Side-chain recognition between a minibinder and a Prevotella SH3b domain

The surface of this SH3b domain-containing protein from Prevotella sets aromatic and aliphatic groups among charged side chains and strand backbone. A partner must cover the nonpolar patches while compensating the polar groups it strips of water. Here a 77-residue minibinder was varied against that surface. All structures and binding effects were computed rather than measured, and may be mistaken.

Target sequence: MAAMACWSAQAQAVKPVKMVIGPDGMACEYIGETADKYHAMCQDDGWVDKKESRIEYWSPEKGKGWVCCRKADGKVNIYKSADAKSAVVGQLTSTKGYIPESAACLGLEKGWYKVNKDGVVGYVKARTAWWRAKSLD

Starting binder sequence: QLPGERTYTDPITMPDDDVRYEVDSEVVVNGNNEVVDVKVTIVGGKPVSEEEKKDVEDFAERLAISLVKHHVAKEAQ

This is the structural model for those sequences.
């Protein structure tokens, strides 16, 4: 084999989702932090002190949780396949100040969430979305 | 700066897949505790496209506004 053959079997491992376990024992997706706080959906506003929480890693490929648009005021496409050139089959919308739309998570593959939104199965680019363990409704 | 306006500056760390973004945020609230201006600056991490940069900045803005609302609520206790 030529030395330049890139081994594509180094396909990206499915990454566990970093979860914040708050003082009530609730597990919410870690989405950011400051020096002394995590931002996660463990509290009414989603900010908890690090000293009152702990970190666990959970796997979305087990079909748990929900996927939302990451943008504060916008929408993201749900694609027919894990390819941005494939057909758009739905959308997830977020309006600033409101609970974002969500879709059931079916798994995470190579930077794409597989989702089910109201019976429509498709793919959302993971960089444009975030995952959470509980429904926002 | 108008009377009663306050500026919050917060560094925020957020992941996006394999990249850890560091973002400086600056949020201005008025006397009614309404957000009237937001500026975020990526100071760590390297977006691979203008689309990715915009997506990161949009998400960082959402986090920064949420953090300021948390600060304001806590100060009102």
């Amino acid at each position: 084999m030529a030395a330049m053959a890139c081994w594509s079997a180094q396909a990206q491992a499915v990454k566990p989702v970093k979860m914040v376990i708050g003082p009530d024992g609730m597990a919410c997706e870690y989405i950011g932090e400051t020096a002394d706080k995590y931002h996660a959906m463990c509290q009414d506003d989603g900010w908890v002190d690090k000293k009152e929480s702990r970190i666990e890693y959970w796997s979305p490929e087990k079909g748990k949780g929900w996927v939302c648009c990451r943008k504060a005021d916008g929408k993201v496409n749900i694609y027919k396949s894990a390819d941005a050139k494939s057909a758009v089959v739905g959308q997830l919308t977020s309006t600033k100040g409101y609970i974002p739309e969500s879709a059931a998570c079916l798994g995470l593959e190579k930077g794409w969430y597989k989702v089910n939104k109201d019976g429509v199965v498709g793919y959302v680019k993971a960089r444009t979305a975030w995952w959470r363990a509980k429904s926002l409704d | 700066q108008l009377p009663g306006e306050r500026t919050y500056t917060d560094p925020i760390t957020m992941p996006d897949d394999d990249v850890r973004y560091e973002v400086d945020s600056e949020v201005v609230v008025n006397g009614n505790n309404e957000v009237v201006d937001v500026k975020v600056t990526i100071v760590g991490g390297k977006p691979v496209s203008e689309e990715e940069k915009k997506d990161v900045e949009d998400f960082a803005e959402r986090l920064a506004i949420s953090l300021v609302k948390h600060h304001v609520a806590k100060e009102a206790q």

The starting design, which could not be placed reliably on the target, served as the initial lead.

1. The substitution I12N, in the binder's first strand, underperformed in silico. Neither the isoleucine nor the asparagine form had a dependable binding mode, so contacts could not explain the difference.

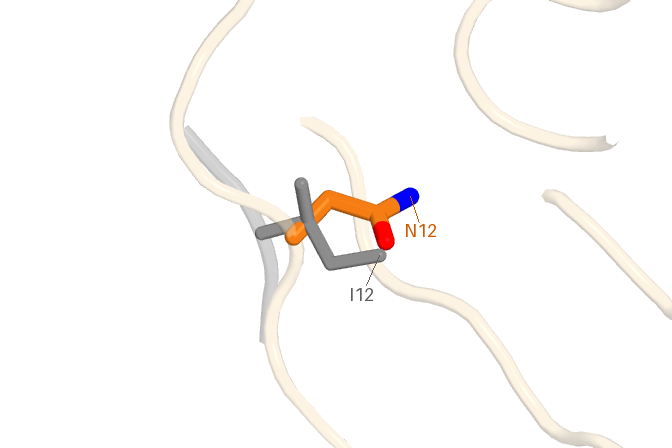
I12N, with the old binder laid onto the new pose and no target residue near enough to draw; close-ups show old side chains in gray, new ones in orange and target residues in blue. Each close-up shows one of several predicted models, with close polar atoms joined by dashes; a bond that most other predictions lack is treated as absent in the text.

2. A variant combining S66R and L67M in the binder's first helix ranked worse than the starting design. Its placement was equally uncertain, and the effects of the two substitutions could not be separated.

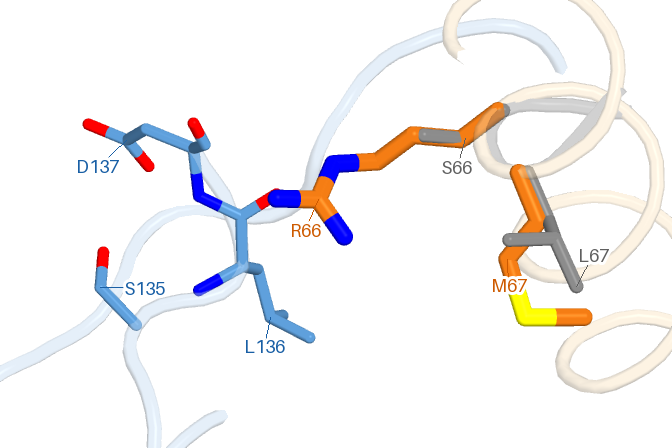
S66R and L67M near target Ser135, Leu136 and Asp137, with the old binder laid onto the new pose.

3. With P15F in the first strand, predicted affinity was higher. A defined complex emerged, in which Phe15 lay against target Tyr30 and formed a main-chain hydrogen bond with target Ile31. Phenylalanine supplies both an aromatic face and the backbone NH that proline lacks, and either may have helped seat the strand. This variant became the current lead.

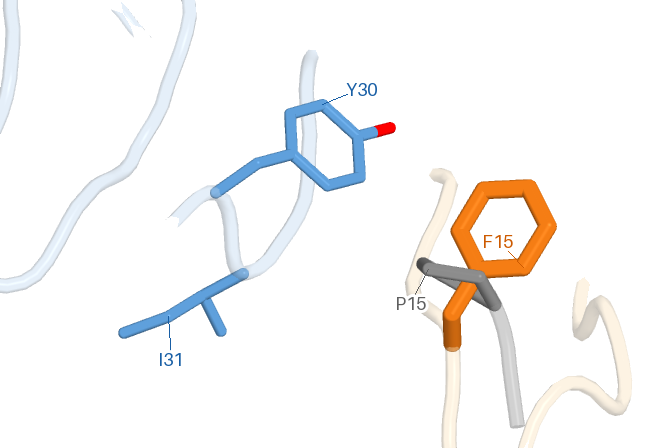
P15F with target Tyr30 and Ile31.

4. L67R was predicted to be harmful. In the current lead, helical Leu67 rested against target Thr34 and Trp47; with arginine, the binding mode became uncertain. A charged group probably suited this largely nonpolar contact poorly.

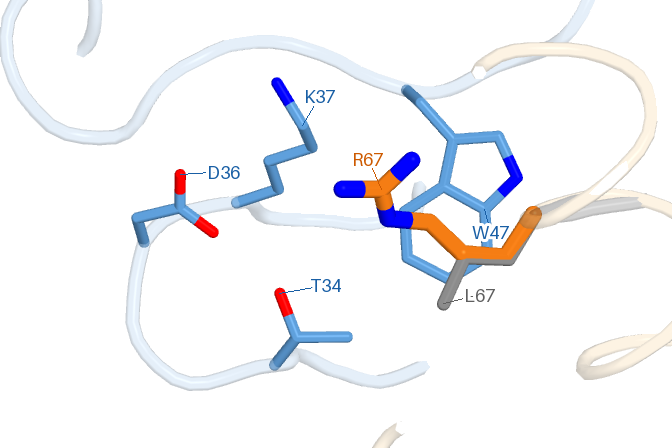
L67R, overlaid on the earlier pose, with target Thr34, Asp36, Lys37 and Trp47.

5. The I12R variant ranked worse. Ile12 had only grazed target Glu33 and Thr34, and arginine gave no reliable complex despite the nearby carboxylate. Since asparagine had also fared poorly, isoleucine may have mattered mainly for supporting the binder's own strand.

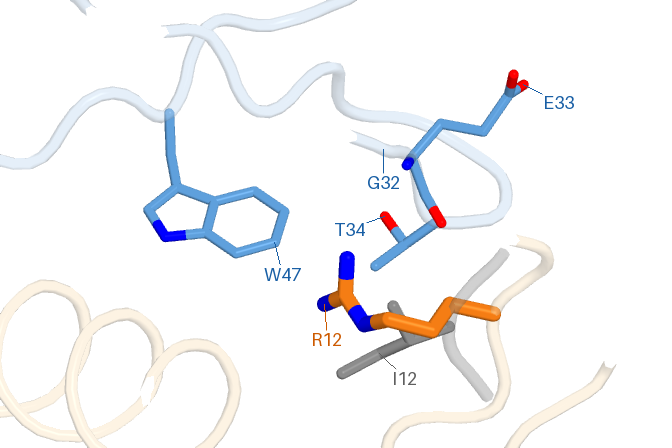
I12R, overlaid on the earlier pose, with target Gly32, Glu33, Thr34 and Trp47.

6. Predicted affinity fell with T13D. Binder Thr13 had paired through its backbone with target Glu33 and leaned against that residue, whereas the aspartate variant lacked a settled placement. Aspartate favors strands less than threonine does and would bring one carboxylate close to another, both plausible costs.

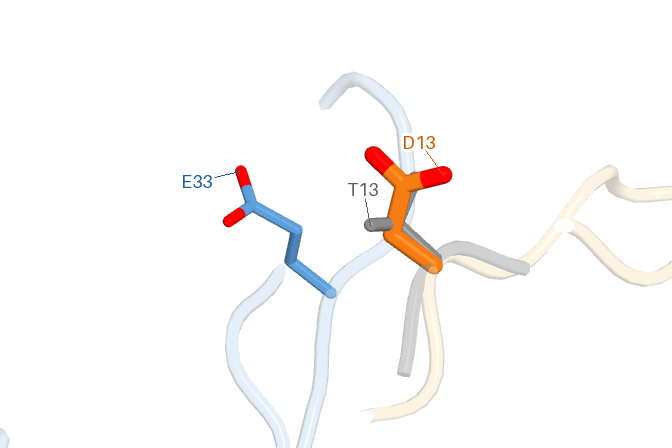
T13D with target Glu33.

7. S66R, now made alone, underperformed by a wide margin in silico. Helical Ser66 had hydrogen-bonded to target Trp47, and no trustworthy complex remained after its replacement. Arginine was probably too long to reproduce this close polar contact.

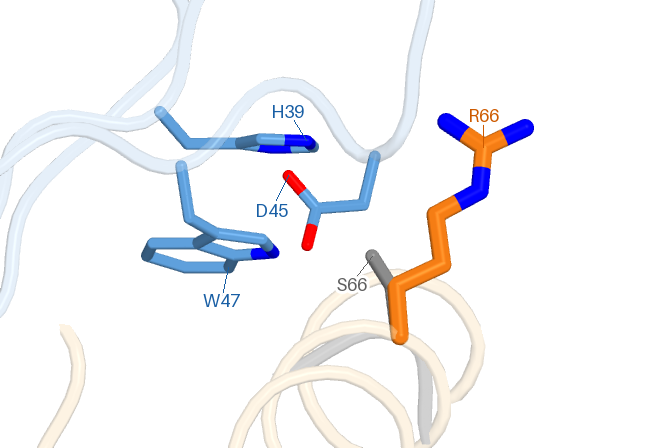
S66R, overlaid on the earlier pose, with target His39, Asp45 and Trp47.

8. At the same position, S66D ranked far worse than the current lead. The serine's bond to target Trp47 again gave way to an undefined binding mode. Aspartate can accept hydrogen bonds, but its charge would be costly to bury near target Asp45. Neither sign of charge appeared to replace the hydroxyl.

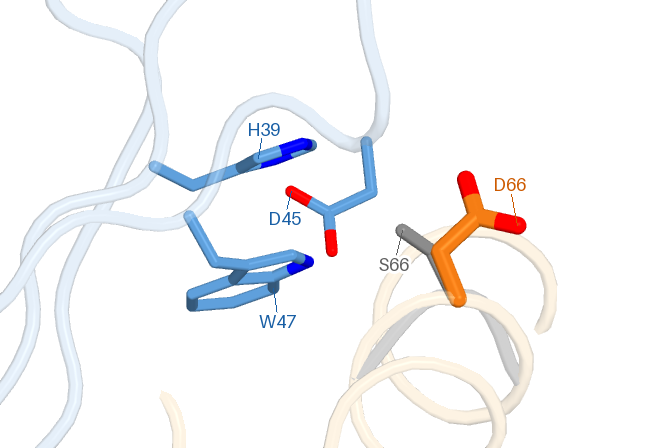
S66D, overlaid on the earlier pose, with target His39, Asp45 and Trp47.

9. Together, M14G and F15Y were predicted to be very harmful. Binder Met14 had brushed target Ile31 and Gly32, while Phe15 had engaged Tyr30 and Ile31; the variant could not be positioned with confidence. Glycine may have loosened the strand, or the added hydroxyl may have fitted badly, but neither was tested alone.

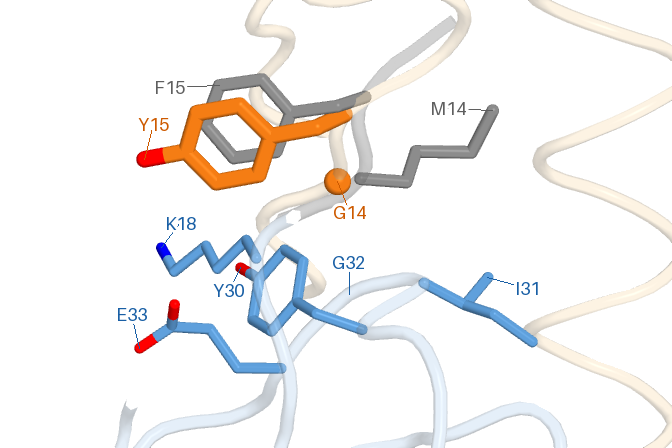
M14G and F15Y with target Lys18, Tyr30, Ile31, Gly32 and Glu33.

10. The pair D18E and L67V lowered predicted affinity. Asp18, in a binder loop, had formed a salt bridge with target Lys15, and Leu67 had touched target Thr34 and Trp47. Both substitutions preserved chemical character but altered reach, which may explain why the complex lost definition. Their separate contributions remained unknown.

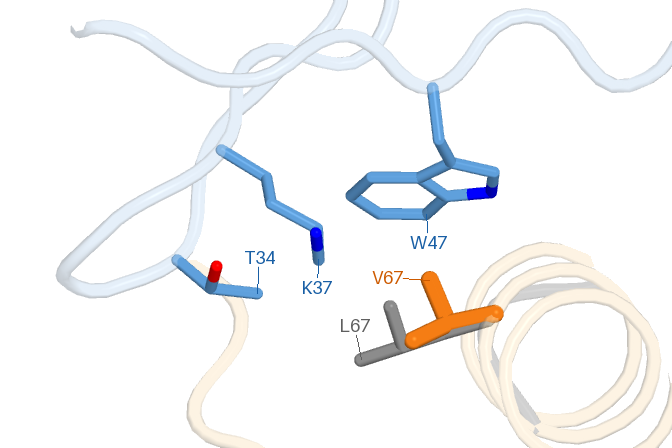
L67V, overlaid on the earlier pose, with target Thr34, Lys37 and Trp47.

11. Combining F59L with L67V gave a variant that ranked much worse. Helical Phe59 had lain against target Ile31 and Leu67 against target Thr34 and Trp47, and no reliable placement survived. Shrinking both side chains may have weakened the helix's nonpolar contact, although neither could be blamed individually.

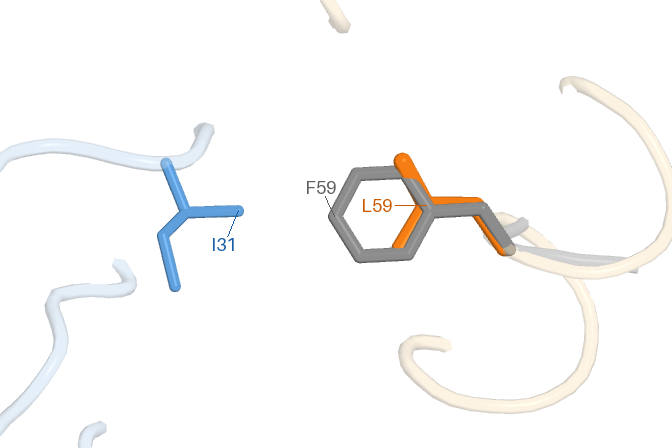
F59L, overlaid on the earlier pose, with target Ile31.

12. M14I underperformed the current lead in silico. Met14 had made only glancing contact with target Ile31 and Gly32, yet isoleucine left the binding mode unresolved. So slight a contact did not account for the result.

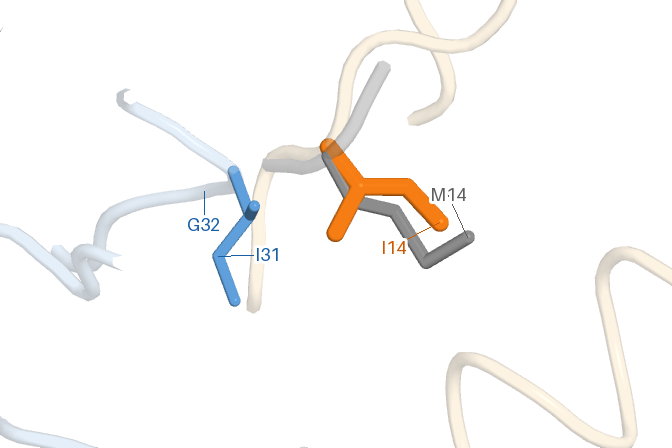
M14I with target Ile31 and Gly32.

13. For S66A, predicted affinity was far lower. Alanine removed the hydroxyl that had bonded to target Trp47, and the complex became uncertain. Because this substitution added neither bulk nor charge, it suggested that the hydroxyl itself was important.

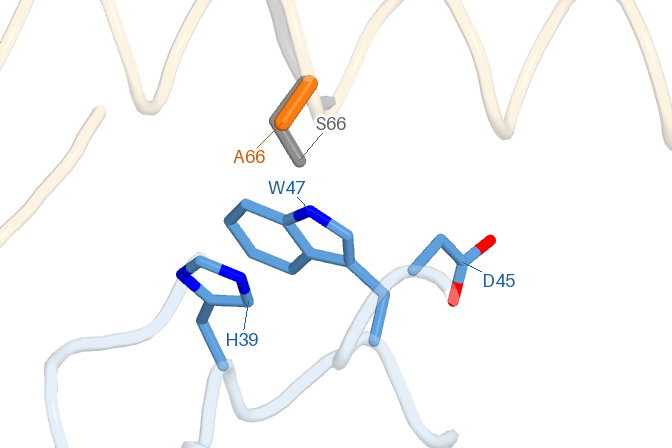
S66A, overlaid on the earlier pose, with target His39, Asp45 and Trp47.

14. L63Q, in the first helix, outperformed the current lead in silico. Leu63 had made nonpolar contact with target Ile31 and His39, whereas Gln63 hydrogen-bonded to His39. Binder Phe59 meanwhile lost contact with target Ile31. An amide may have suited this partly polar spot by satisfying groups that leucine could only cover. The substitution was carried forward.

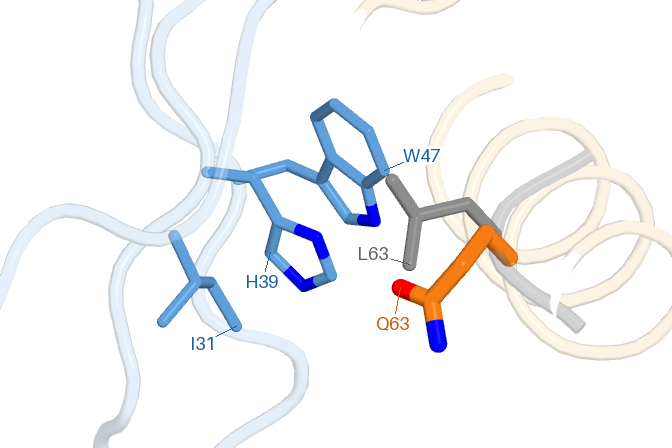
L63Q with target Ile31, His39 and Trp47.

15. The variant bearing F59T and S66T ranked better, and both were retained. Phe59 had by then no steady partner, but Thr59 touched and hydrogen-bonded to target Arg70. Thr66 kept the bond to target Trp47, added one to His39 and rested against Asp45, consistent with a preference for a small hydroxyl-bearing residue. The binder also shifted: its Thr13, Glu51 and Glu52 gained contacts with target Glu33, Lys125 and Arg127, respectively, the middle one a salt bridge. It gave up the bonds from Phe15 to target Ile31 and from Gln63 to target His39, along with a salt bridge from Lys74 to target Asp49. Neither threonine could be credited alone.

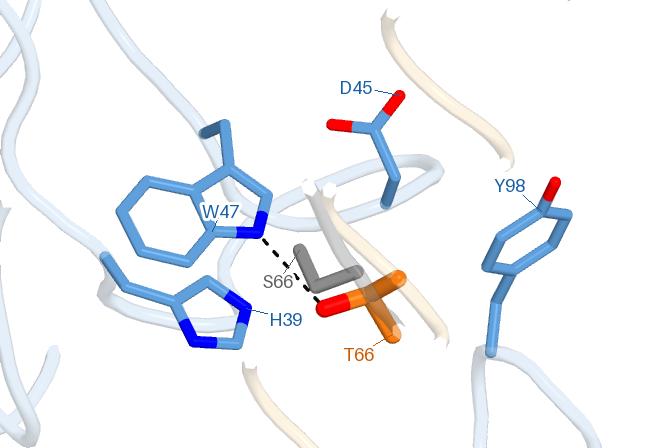
S66T with target His39, Asp45, Trp47 and Tyr98, with the old binder laid onto the new pose.

16. R62L was predicted to be helpful and gave the next lead. Helical Arg62 had hydrogen-bonded to target Ser94 and the backbone of Arg70, Lys71 and Gly97, while touching Arg70, Ala72, Pro100 and Trp130. Leu62 contacted only Arg70 and Ala72. Elsewhere, binder Asp16 and Asp58 gained salt bridges to target Arg127 and Lys71, and Gln63 lost a bond to the backbone of target Gly32. Removing a positive charge beside this basic loop probably outweighed the lost hydrogen bonds.

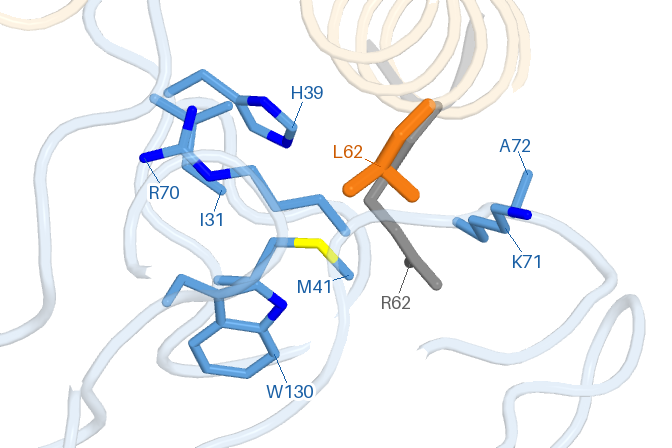
R62L with target Ile31, His39, Met41, Arg70, Lys71, Ala72 and Trp130.

17. With T59Q, predicted affinity dropped sharply. Thr59 had sat against target Arg70, which Gln59 scarcely reached. The binder shifted, restoring the bond from Gln63 to target His39 and relieving the proximity of Lys54 to the like-charged target Lys71, but drawing Thr13 from target Glu33 and Glu52 from target Arg127. The compact threonine seemed to position the helix better than the longer amide.

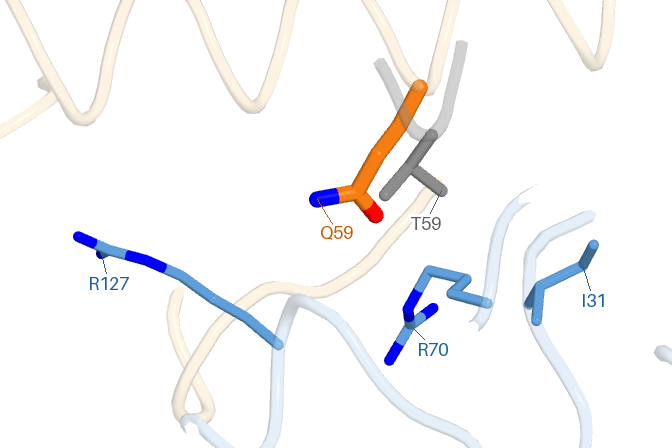
T59Q with target Ile31, Arg70 and Arg127.

The best design was variant 16, carrying P15F, F59T, R62L, L63Q and S66T. It ranked far better than the starting design and had a confidently predicted interface.

Final binder sequence: QLPGERTYTDPITMFDDDVRYEVDSEVVVNGNNEVVDVKVTIVGGKPVSEEEKKDVEDTAELQAITLVKHHVAKEAQ

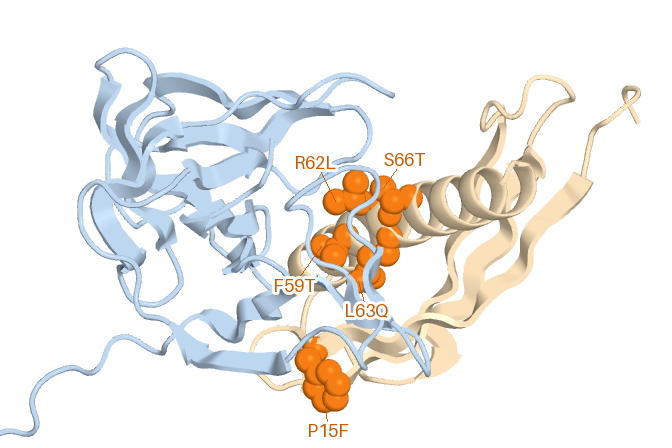
The final complex, with the target in pale blue, the binder in pale orange and side chains that differ from the start as orange spheres.

Along the binder's strand, the predictions favored Thr13 pairing with target Glu33 and an aromatic Phe15 against target Tyr30, with Ile12 and Met14 left in place. On the helix, they favored a neutral amide at 63, which finally bonded to the backbone of target Ile31 and touched His39 and Trp47. Position 66 called for a small hydroxyl-bearing residue toward target His39 and Trp47, and position 67 for leucine against Trp47. Binder His70, never varied, bonded to target Asp45 and touched Lys37 and Trp47.

Beside target Arg70, the predictions favored compact, uncharged Thr59 and Leu62. Acidic binder residues supplied the surrounding salt bridges: Asp17 and Asp18 to target Lys15, Glu51 and Asp55 to Lys125, Asp16 and Asp55 to Arg127, and Asp58 to Lys71. They disfavored proline at 15, aspartate at 13, glutamine at 59, arginine at 62 or 67, and any charge or loss of the hydroxyl at 66.